The starting design is a 124-residue nanobody directed at a polymerase beta nucleotidyltransferase domain-containing protein from Eubacteriales. All structures and outcomes here are computed predictions, and none has been tested by experiment.

Target sequence: MLDDEEWKPMAADQNTREVLTDLKKLLLPAISDRRVKVYLLGSWARGTEKKSSDIDIGIFHPASPGPEFFAQLRDLVEESTVPYRVDIIDLVHADPAFLEKVHKEGIVWSD

Starting design: AVQLQASGGGFVQPGGSLRLSCAASGFKRPIRAMGWFRQAPGKEREFVSYIDYDGELIYYADSVKGRFTISRDNSKNTVYLQMNSLRAEDTATYYCAKITEYYIGTGLVEVDYWGQGTQVTVSS

In silico complex, binder last:
């Protein structure tokens, strides 16, 4: 873990950065409400992903939209060229233990 | 053309206060996360603070906690830094920045656009 007094760009290898960049460019424009928080989670956020690892994306939408919002995001990913399975996770309804993990390990995406 | 315009710098005595502003213009969509950084002569640029779009996620470098307050007015696309109890070591050029990703509760951020700086000088 880096020293929190020192500013540094987040490190990632070139392949990981390209996949994550493509996923950001796909998802963030589809989320018009700027209050929605988008998190990269799991092994991809920790830098410990394996070839079979899913990409976990957490969504905290303060307006608590219905399931159609999440279905649309999942459809976007399914129709894309992203070569990994992507799990879209509704954080508003997540249990407190999972939310604590999100805040410890998650990377907030901003476009 | 996109622009982050920082202003509000100046000369102030130790213990004084200044308020910096950073107005964003030309971006296609309102900026989610924004931050302040500073650079003193001969030193590396260092993180000061960030704020998310709705002000729910805010973080400060240890060196400024309790003295500086970041805020924003989304109707004006503007982020502010209220600097109180200023010290000589706060002397620096202050930059605002568009942040593309960050770890919650840390100064580990990625910047994709830097604003123009504004000079803050704290001297007796």
């Amino acid at each position: 873990m880096l020293d929190d007094e020192e500013w540094k760009p987040m490190a990632a290898d070139q392949n990981t950065r390209e996949v994550l960049t493509d996923l950001k460019k796909l998802l963030l424009p589809a989320i018009s409400d700027r209050r929605v928080k988008v998190y990269l989670l799991g092994s991809w956020a920790r830098g410990t992903e394996k070839k079979s690892s899913d990409i976990d994306i957490g969504i905290f939408h303060p307006a608590s939209p219905g399931p159609e919002f999440f279905a649309q995001l999942r459809d976007l990913v399914e129709e894309s060229t992203v070569p990994y399975r992507v799990d879209i996770i509704d954080l508003v309804h997540a249990d407190p233990a999972f939310l604590e993990k999100v805040h410890k390990e998650g990377i907030v995406w901003s476009d | 053309a996109v622009q982050l315009q920082a202003s509000g710098g100046g000369f102030v005595q130790p213990g004084g206060s200044l308020r910096l502003s950073c107005a964003a213009s030309g971006f296609k969509r309102p900026i989610r996360a924004m931050g302040w950084f500073r650079q003193a002569p001969g030193k590396e640029r260092e993180f000061v603070s960030y704020i998310d779009y709705d002000g729910e996620l805010i973080y400060y470098a240890d060196s400024v906690k309790g003295r500086f307050t970041i805020s924003r007015d989304n109707s004006k696309n503007t982020v502010y830094l209220q600097m109180n109890s200023l010290r000589a070591e706060d002397t620096a050029t202050y930059y605002c920045a568009k942040i593309t990703e960050y770890y919650i509760g840390t100064g580990l951020v990625e910047v994709d656009y830097w604003g123009q700086g504004t000079q803050v000088t704290v001297s007796s």

Residues are numbered sequentially along each chain, not by an antibody scheme. The binder's CDR3 loop lies along target residues Ile107 to Ser110, held by backbone hydrogen bonds from its Thr100 and Tyr102, while its Glu101 forms a salt bridge with target Lys24. In CDR2, Asp52 and Asp54 pair with target Lys37. In CDR1, Arg29 and Arg32 rest against target Arg34 and pair with target Asp111. Each candidate makes one or more swaps in the running best binder and is compared with it.

## Candidate 1: Glu56Asp

For Glu56Asp, the predicted change in binding is negligible. The glutamate in CDR2 only grazes target Lys37, whereas the shorter aspartate forms a salt bridge with it. That lysine already pairs with binder Asp52 and Asp54, so another acid may add little. The starting design remains the running best.

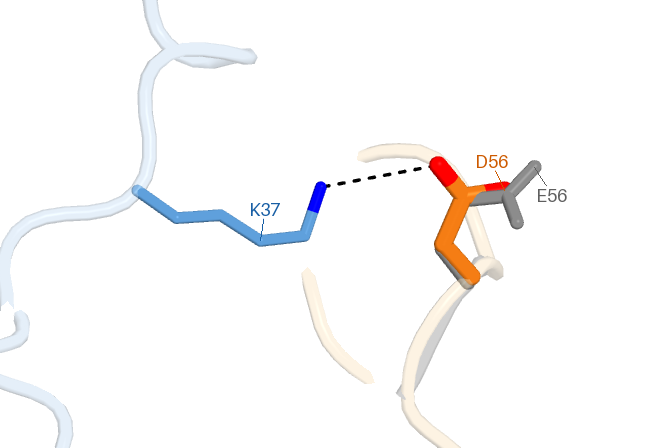
Glu56Asp beside target Lys37, with the old side chain in gray, the new one in orange and the target in blue. In every panel, a dashed line is a polar contact in that particular model; a bond that most other predictions lack is treated as absent in the text.

## Candidate 2: Tyr102His

Introducing Tyr102His is predicted to lower binding sharply. The tyrosine lies against target Val108 and shares a backbone hydrogen bond with it, but the histidine variant cannot be placed reliably. Histidine could make the same backbone bond, which suggests that the larger, less polar ring helps seat CDR3. The swap is dropped.

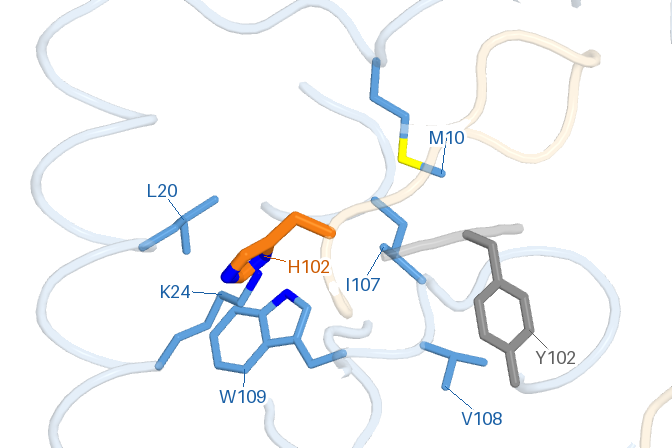
Tyr102His laid onto the earlier design's pose, near target Ile107, Val108 and Trp109.

## Candidate 3: Arg29Lys + Asp54Tyr + Tyr103Trp

Computed affinity following Arg29Lys + Asp54Tyr + Tyr103Trp turns out much lower. Beforehand, binder Arg29 pairs with target Asp111, Asp54 pairs with target Lys37, and Tyr103 leans on target Ile107. Afterwards, no dependable pose emerges. Losing the acid at position 54 is a plausible cause, but the swaps are not separated, and none is kept.

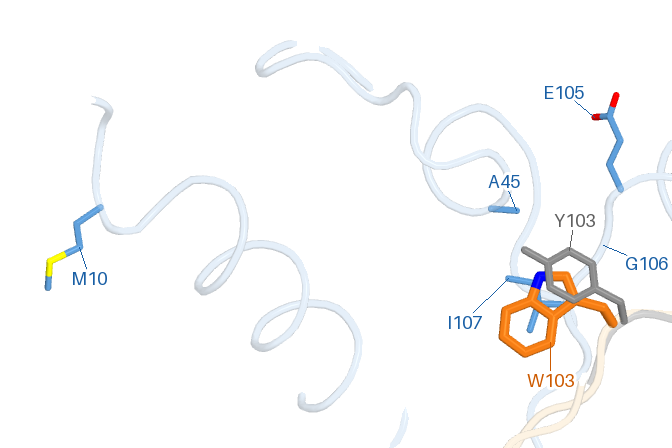
Tyr103Trp with target Glu105, Gly106 and Ile107.

## Candidate 4: Thr100Ala + Val109Ala

The binder is changed by Thr100Ala + Val109Ala, and what follows is a large predicted impairment. Binder Thr100 hydrogen-bonds to target Lys24 and Ser110 through both backbone and side chain, while binder Val109 has no lasting target contact. The variant's position is uncertain. Loss of the threonine hydroxyl is the likelier explanation, although the pair cannot establish it. Both swaps are discarded.

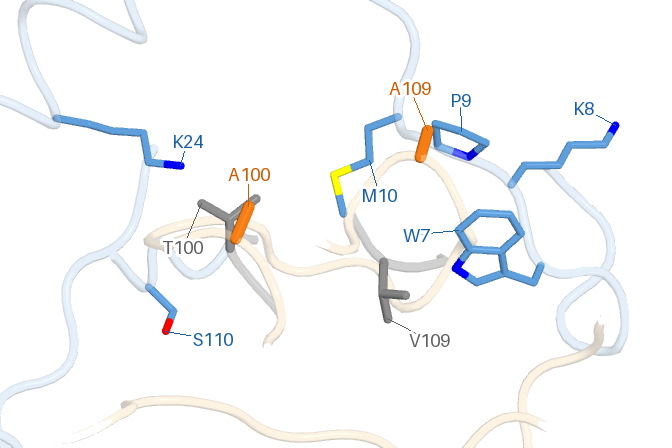
Thr100Ala + Val109Ala laid onto the earlier design's pose, with target residues including Met10, Lys24 and Ser110.

## Candidate 5: Lys28Thr + Arg29Asn

For Lys28Thr + Arg29Asn, the predicted change in binding is an increase. Binder position 28 makes no steady contact in either form. At position 29, asparagine gives up the salt bridge to target Asp111 and only brushes target Arg34, but it also removes a positive charge from beside that arginine. Elsewhere, binder Tyr103 gains contact with target Glu105.

Shedding positive charge near a basic patch may relieve repulsion, though neither swap can be credited alone. This candidate becomes the running best.

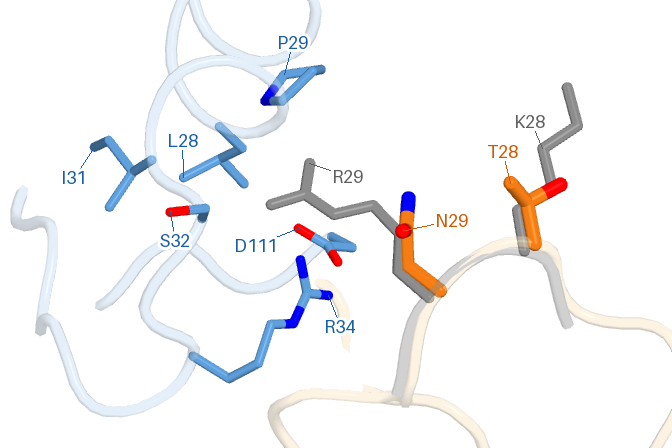
Lys28Thr + Arg29Asn near target Ile31, Arg34 and Asp111.

## Candidate 6: Glu56Asp

Introducing Glu56Asp into the new running best is expected to leave binding about the same. The glutamate has no stable contact here, and the aspartate again forms a salt bridge with target Lys37. An added contact thus need not mean a better design. The swap is not retained.

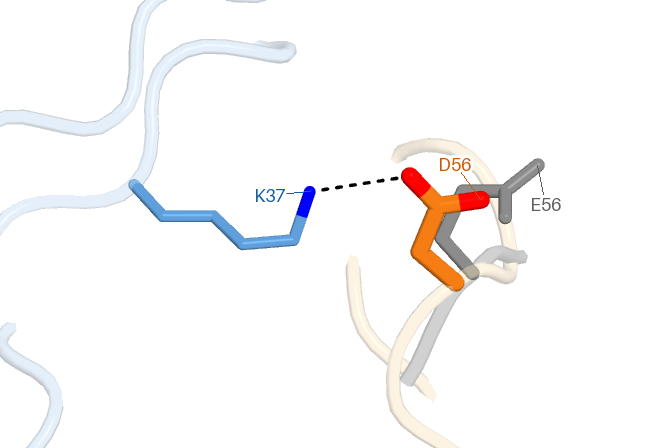
Glu56Asp next to target Lys37.

## Candidate 7: Pro30Gly

Modelled affinity following Pro30Gly turns out essentially unchanged. Proline and glycine both hydrogen-bond to target Arg34 through the binder's backbone, so the proline ring appears dispensable for this contact. The running best stays as it is.

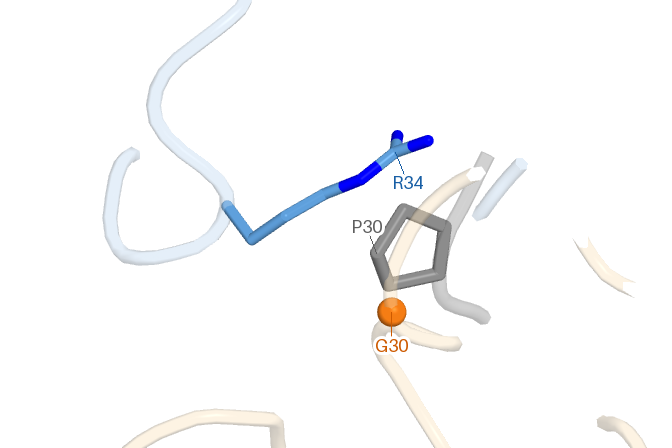
Pro30Gly beside target Arg34.

## Candidate 8: Leu57Lys

The binder is changed by Leu57Lys, and predicted binding is severely impaired. The leucine rests against target Lys37, whereas the lysine variant finds no convincing placement. A positive charge here probably repels that target residue and competes for the CDR2 acids that hold it. Leucine stays.

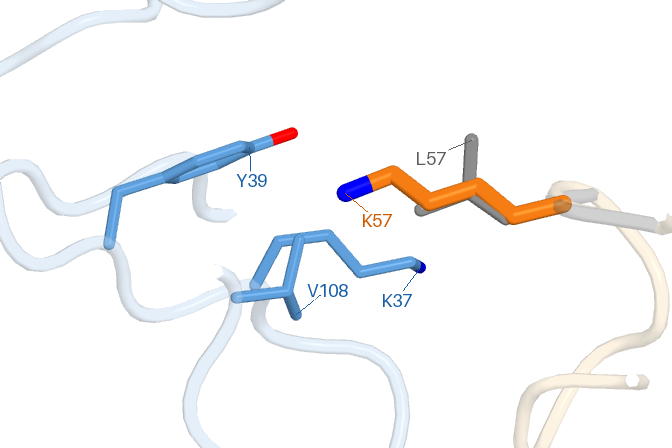
Leu57Lys laid onto the earlier design's pose, with target Lys37, Tyr39 and Val108.

## Candidate 9: Tyr59Arg

For Tyr59Arg, the computed change in binding is a large increase. The tyrosine in CDR2 has no steady contact and the arginine merely skims target His103, so local contacts do not explain the gain.

The pose shifts, however. Binder Ile104 now presses against target Lys104 and Gly106 and forms a backbone hydrogen bond with the latter. Binder Ala33 and Ile99 lose their hydrogen bonds to target Ser110, and binder Leu57 eases away from target Lys37. The benefit may come from this reseating of CDR3. The candidate becomes the running best.

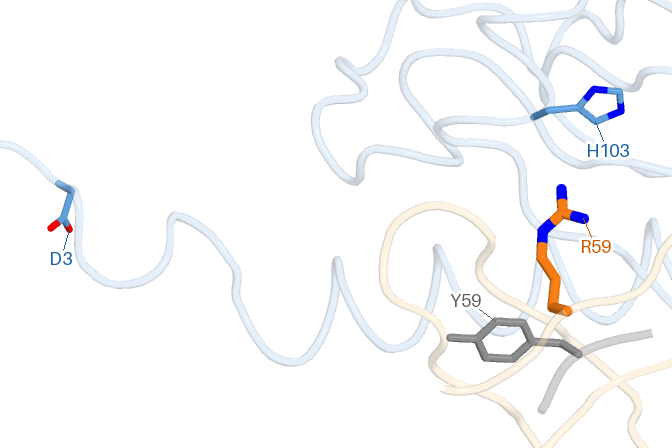
Tyr59Arg with target Asp3 and His103.

## Candidate 10: Pro30Gly + Glu56Asp + Leu108Glu

Introducing Pro30Gly + Glu56Asp + Leu108Glu is predicted to leave binding much as it is. Slight contacts at binder positions 30 and 56 become a backbone hydrogen bond to target Arg34 and a close salt bridge with target Lys37, respectively. Binder position 108 has no lasting contact before or after. The added polar contacts bring no evident advantage, and the swaps are set aside.

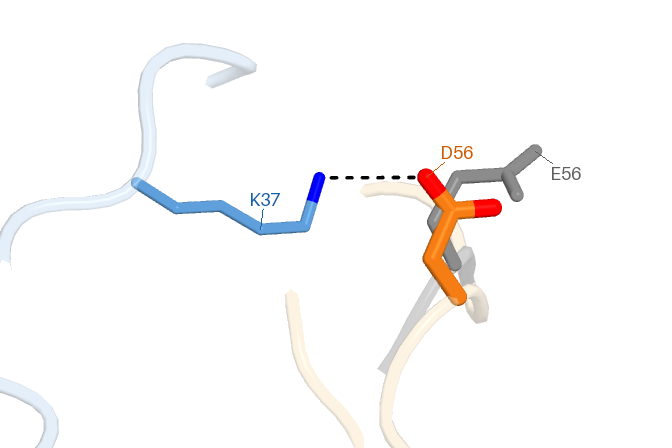
Glu56Asp alongside target Lys37.

## Candidate 11: Leu57Met + Gly105Asp

Predicted affinity following Leu57Met + Gly105Asp turns out about the same. Methionine settles against target Tyr39 and Val108, which leucine only grazes in this pose. Aspartate preserves the glycine's backbone hydrogen bond with target Lys104. Binder position 57 seems to accept another nonpolar chain, in contrast to the earlier lysine. Neither swap is carried forward.

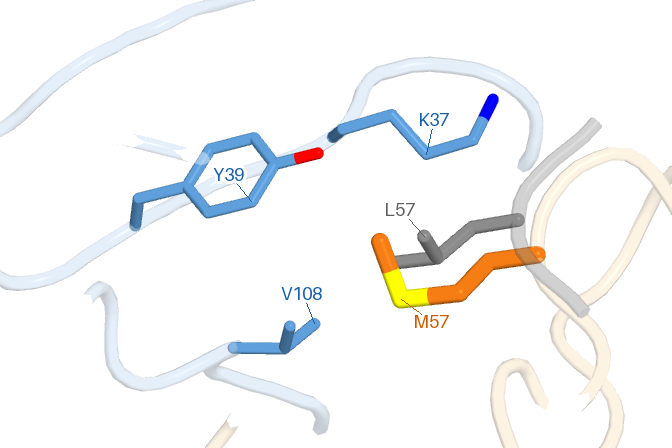
Leu57Met with target Lys37, Tyr39 and Val108.

## Candidate 12: Pro30Gly + Arg59Tyr + Val109Ala

The binder is changed by Pro30Gly + Arg59Tyr + Val109Ala, and what follows is a predicted enhancement of binding. Contacts at the swapped sites do not account for it: position 30 still brushes target Arg34, position 59 still brushes target His103, and position 109 has no steady partner.

Elsewhere, binder Asp52 fits more closely against target Lys37, and binder Leu57 against target Tyr39 and Val108. Binder Tyr102 loses its packing with target Val108, and binder Gly105 its backbone bond to target Lys104. Binder Ile104 keeps its newer contacts although position 59 returns to tyrosine, so they do not appear to need the arginine. All three swaps enter the running best, with no single one shown to be responsible.

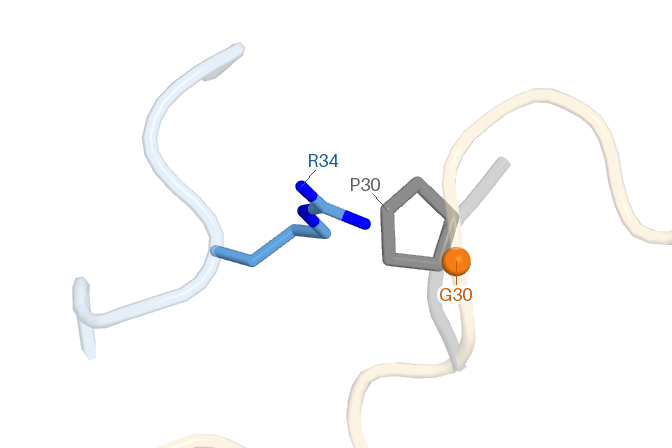
Pro30Gly near target Arg34.

## Candidate 13: Tyr53Leu + Glu101Met

For Tyr53Leu + Glu101Met, the modelled change in binding is a decrease. Leucine still touches target Arg34 but lacks the tyrosine's hydrogen bond to it. Methionine keeps contact with target Trp109 and adds target Ile107, but forfeits the salt bridge to target Lys24. Binder Arg32 also loses its hydrogen bond to the backbone of target Ile31. Extra nonpolar contact apparently fails to repay these polar losses, and the pair is dropped.

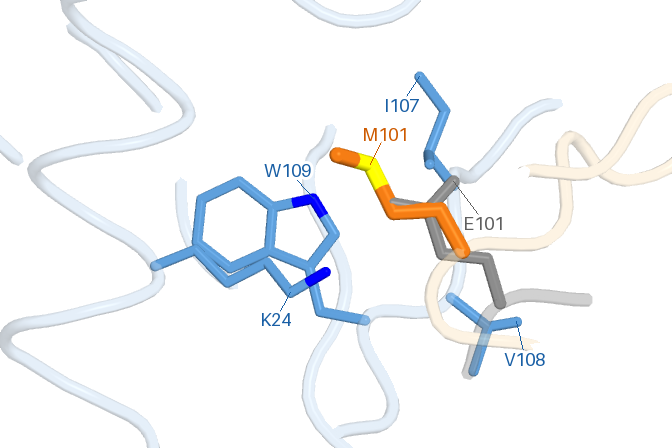
Glu101Met with target Lys24, Ile107 and Trp109.

## Candidate 14: Asp54Tyr + Tyr102Met + Gly105Tyr

Introducing Asp54Tyr + Tyr102Met + Gly105Tyr is expected to lower binding greatly. The swaps remove an acid paired with target Lys37, replace the aromatic residue whose backbone bonds to target Val108, and add bulk near target Lys104. No trustworthy pose results, and any of the three could be responsible. None is kept.

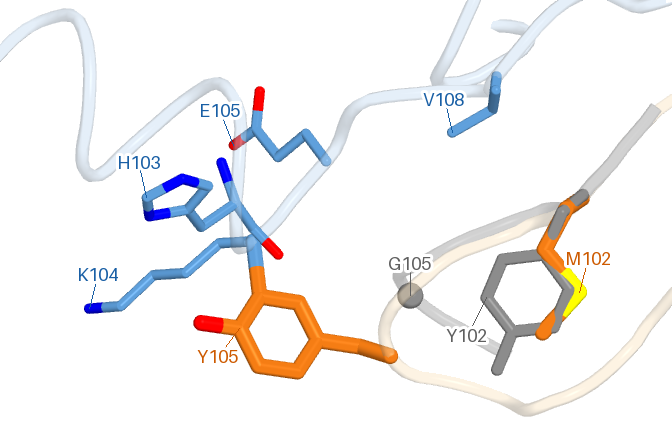
Tyr102Met + Gly105Tyr near target His103, Lys104 and Val108.

## Candidate 15: Gly30Tyr + Asp54Trp + Glu101Ser

Computed affinity following Gly30Tyr + Asp54Trp + Glu101Ser turns out far lower. The new tyrosine lies against target Arg34, and the tryptophan against target Arg34 and Arg35. However, position 54 loses its salt bridge to target Lys37. The serine offers target Lys24 only a hydrogen bond in place of a charge pair, and no longer rests on target Trp109.

Binder Glu56 picks up a salt bridge to target Lys37, while binder Asp52 and Leu57 lose some packing. Aromatic bulk seems a poor substitute for the original acids, and the running best stands.

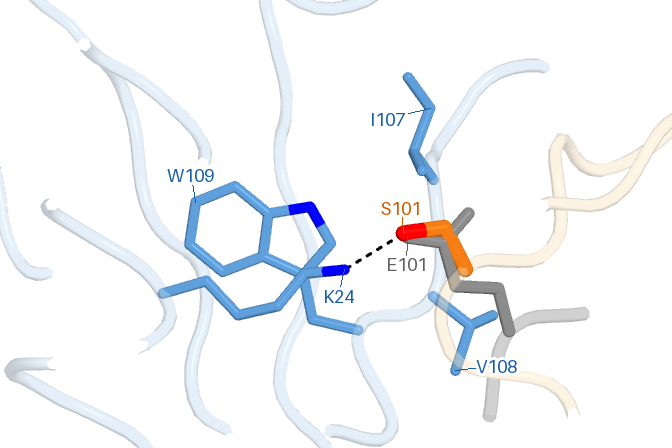
Glu101Ser with target Lys24, Ile107 and Trp109.

## Candidate 16: Gly30Thr + Thr100Trp

The binder is changed by Gly30Thr + Thr100Trp, and a large impairment of binding is predicted. Binder Gly30 lightly touches target Arg34, and binder Thr100 shares a backbone hydrogen bond with target Ser110. The variant has no well-defined pose. Both alanine and tryptophan at position 100 accompany large losses, suggesting that threonine's compact, branched, polar shape suits the site, although neither is tested alone. The swaps are discarded.

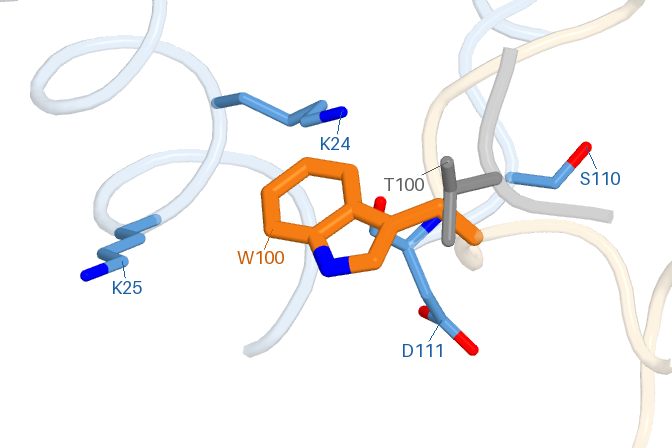
Thr100Trp laid onto the earlier design's pose, near target Lys24, Ser110 and Asp111.

## Candidate 17: Arg32Glu + Leu57Met + Ile104His

For Arg32Glu + Leu57Met + Ile104His, the predicted change in binding is a steep decrease. Binder Arg32 hydrogen-bonds to the backbone of target Ile31, while binder Leu57 and Ile104 both cover target Tyr39 and Val108. The variant cannot be positioned with confidence. Since candidate 11 tolerates Leu57Met, suspicion falls on the charge reversal at position 32, the polar ring at position 104, or both. None of the swaps is adopted.

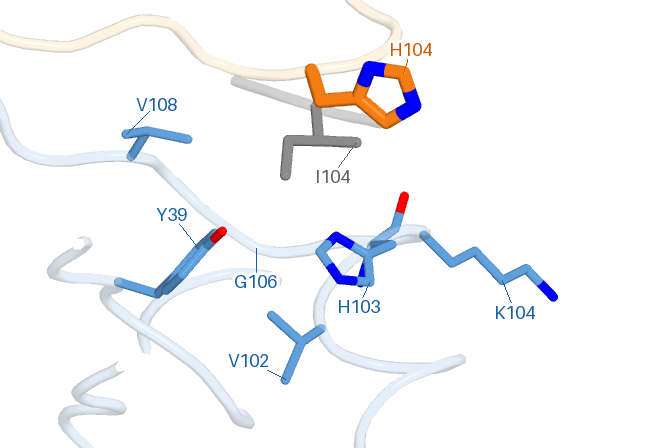
Ile104His laid onto the earlier design's pose, among target Tyr39, His103, Gly106 and Val108.

## The overall best and what the target favors

Candidate 12 is the overall best and is predicted to bind far better than the starting design. It differs from the start by Lys28Thr + Arg29Asn + Pro30Gly + Val109Ala, and its interface is modelled with confidence.

Final design: AVQLQASGGGFVQPGGSLRLSCAASGFTNGIRAMGWFRQAPGKEREFVSYIDYDGELIYYADSVKGRFTISRDNSKNTVYLQMNSLRAEDTATYYCAKITEYYIGTGLAEVDYWGQGTQVTVSS

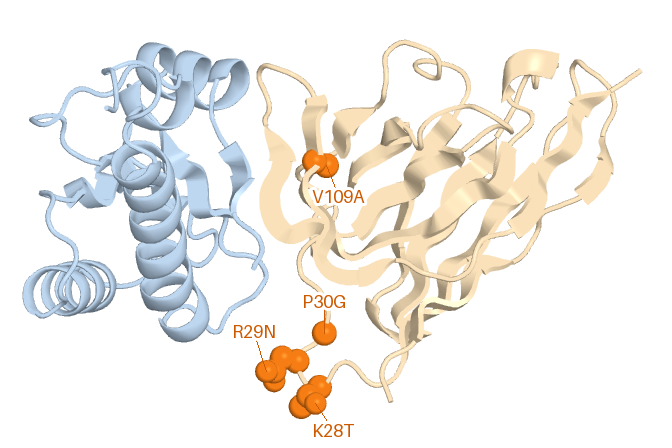
The final complex, with the target in pale blue, the binder in pale orange and the side chains that differ from the start as orange spheres.

The predictions favor a CDR3 whose backbone pairs with target Ser110, Val108 and Gly106, through binder Thr100, Tyr102 and Ile104 respectively. Tyrosine at position 102 has direct support from a single swap. The case for a compact polar residue at 100 and a branched hydrophobic one at 104 rests on combined swaps, as does that for tyrosine at 103 against target Ile107.

Around this core, the favored binder meets target lysines with acids: its Asp52 and Asp54 at target Lys37, and its Glu101 at target Lys24. It keeps a nonpolar leucine or methionine at position 57, and hydrogen-bonding side chains in its Arg32 and Tyr53. Neutral residues at binder positions 28 and 29 together fare better than the original basic pair, whereas an extra salt bridge from position 56 brings no clear gain.

The predictions argue against lysine at binder position 57 and histidine at 102. With less certainty about individual swaps, they also argue against shrinking or enlarging the binder's Thr100, and against trading its acids at 54 and 101 for uncharged side chains, even when these add packing.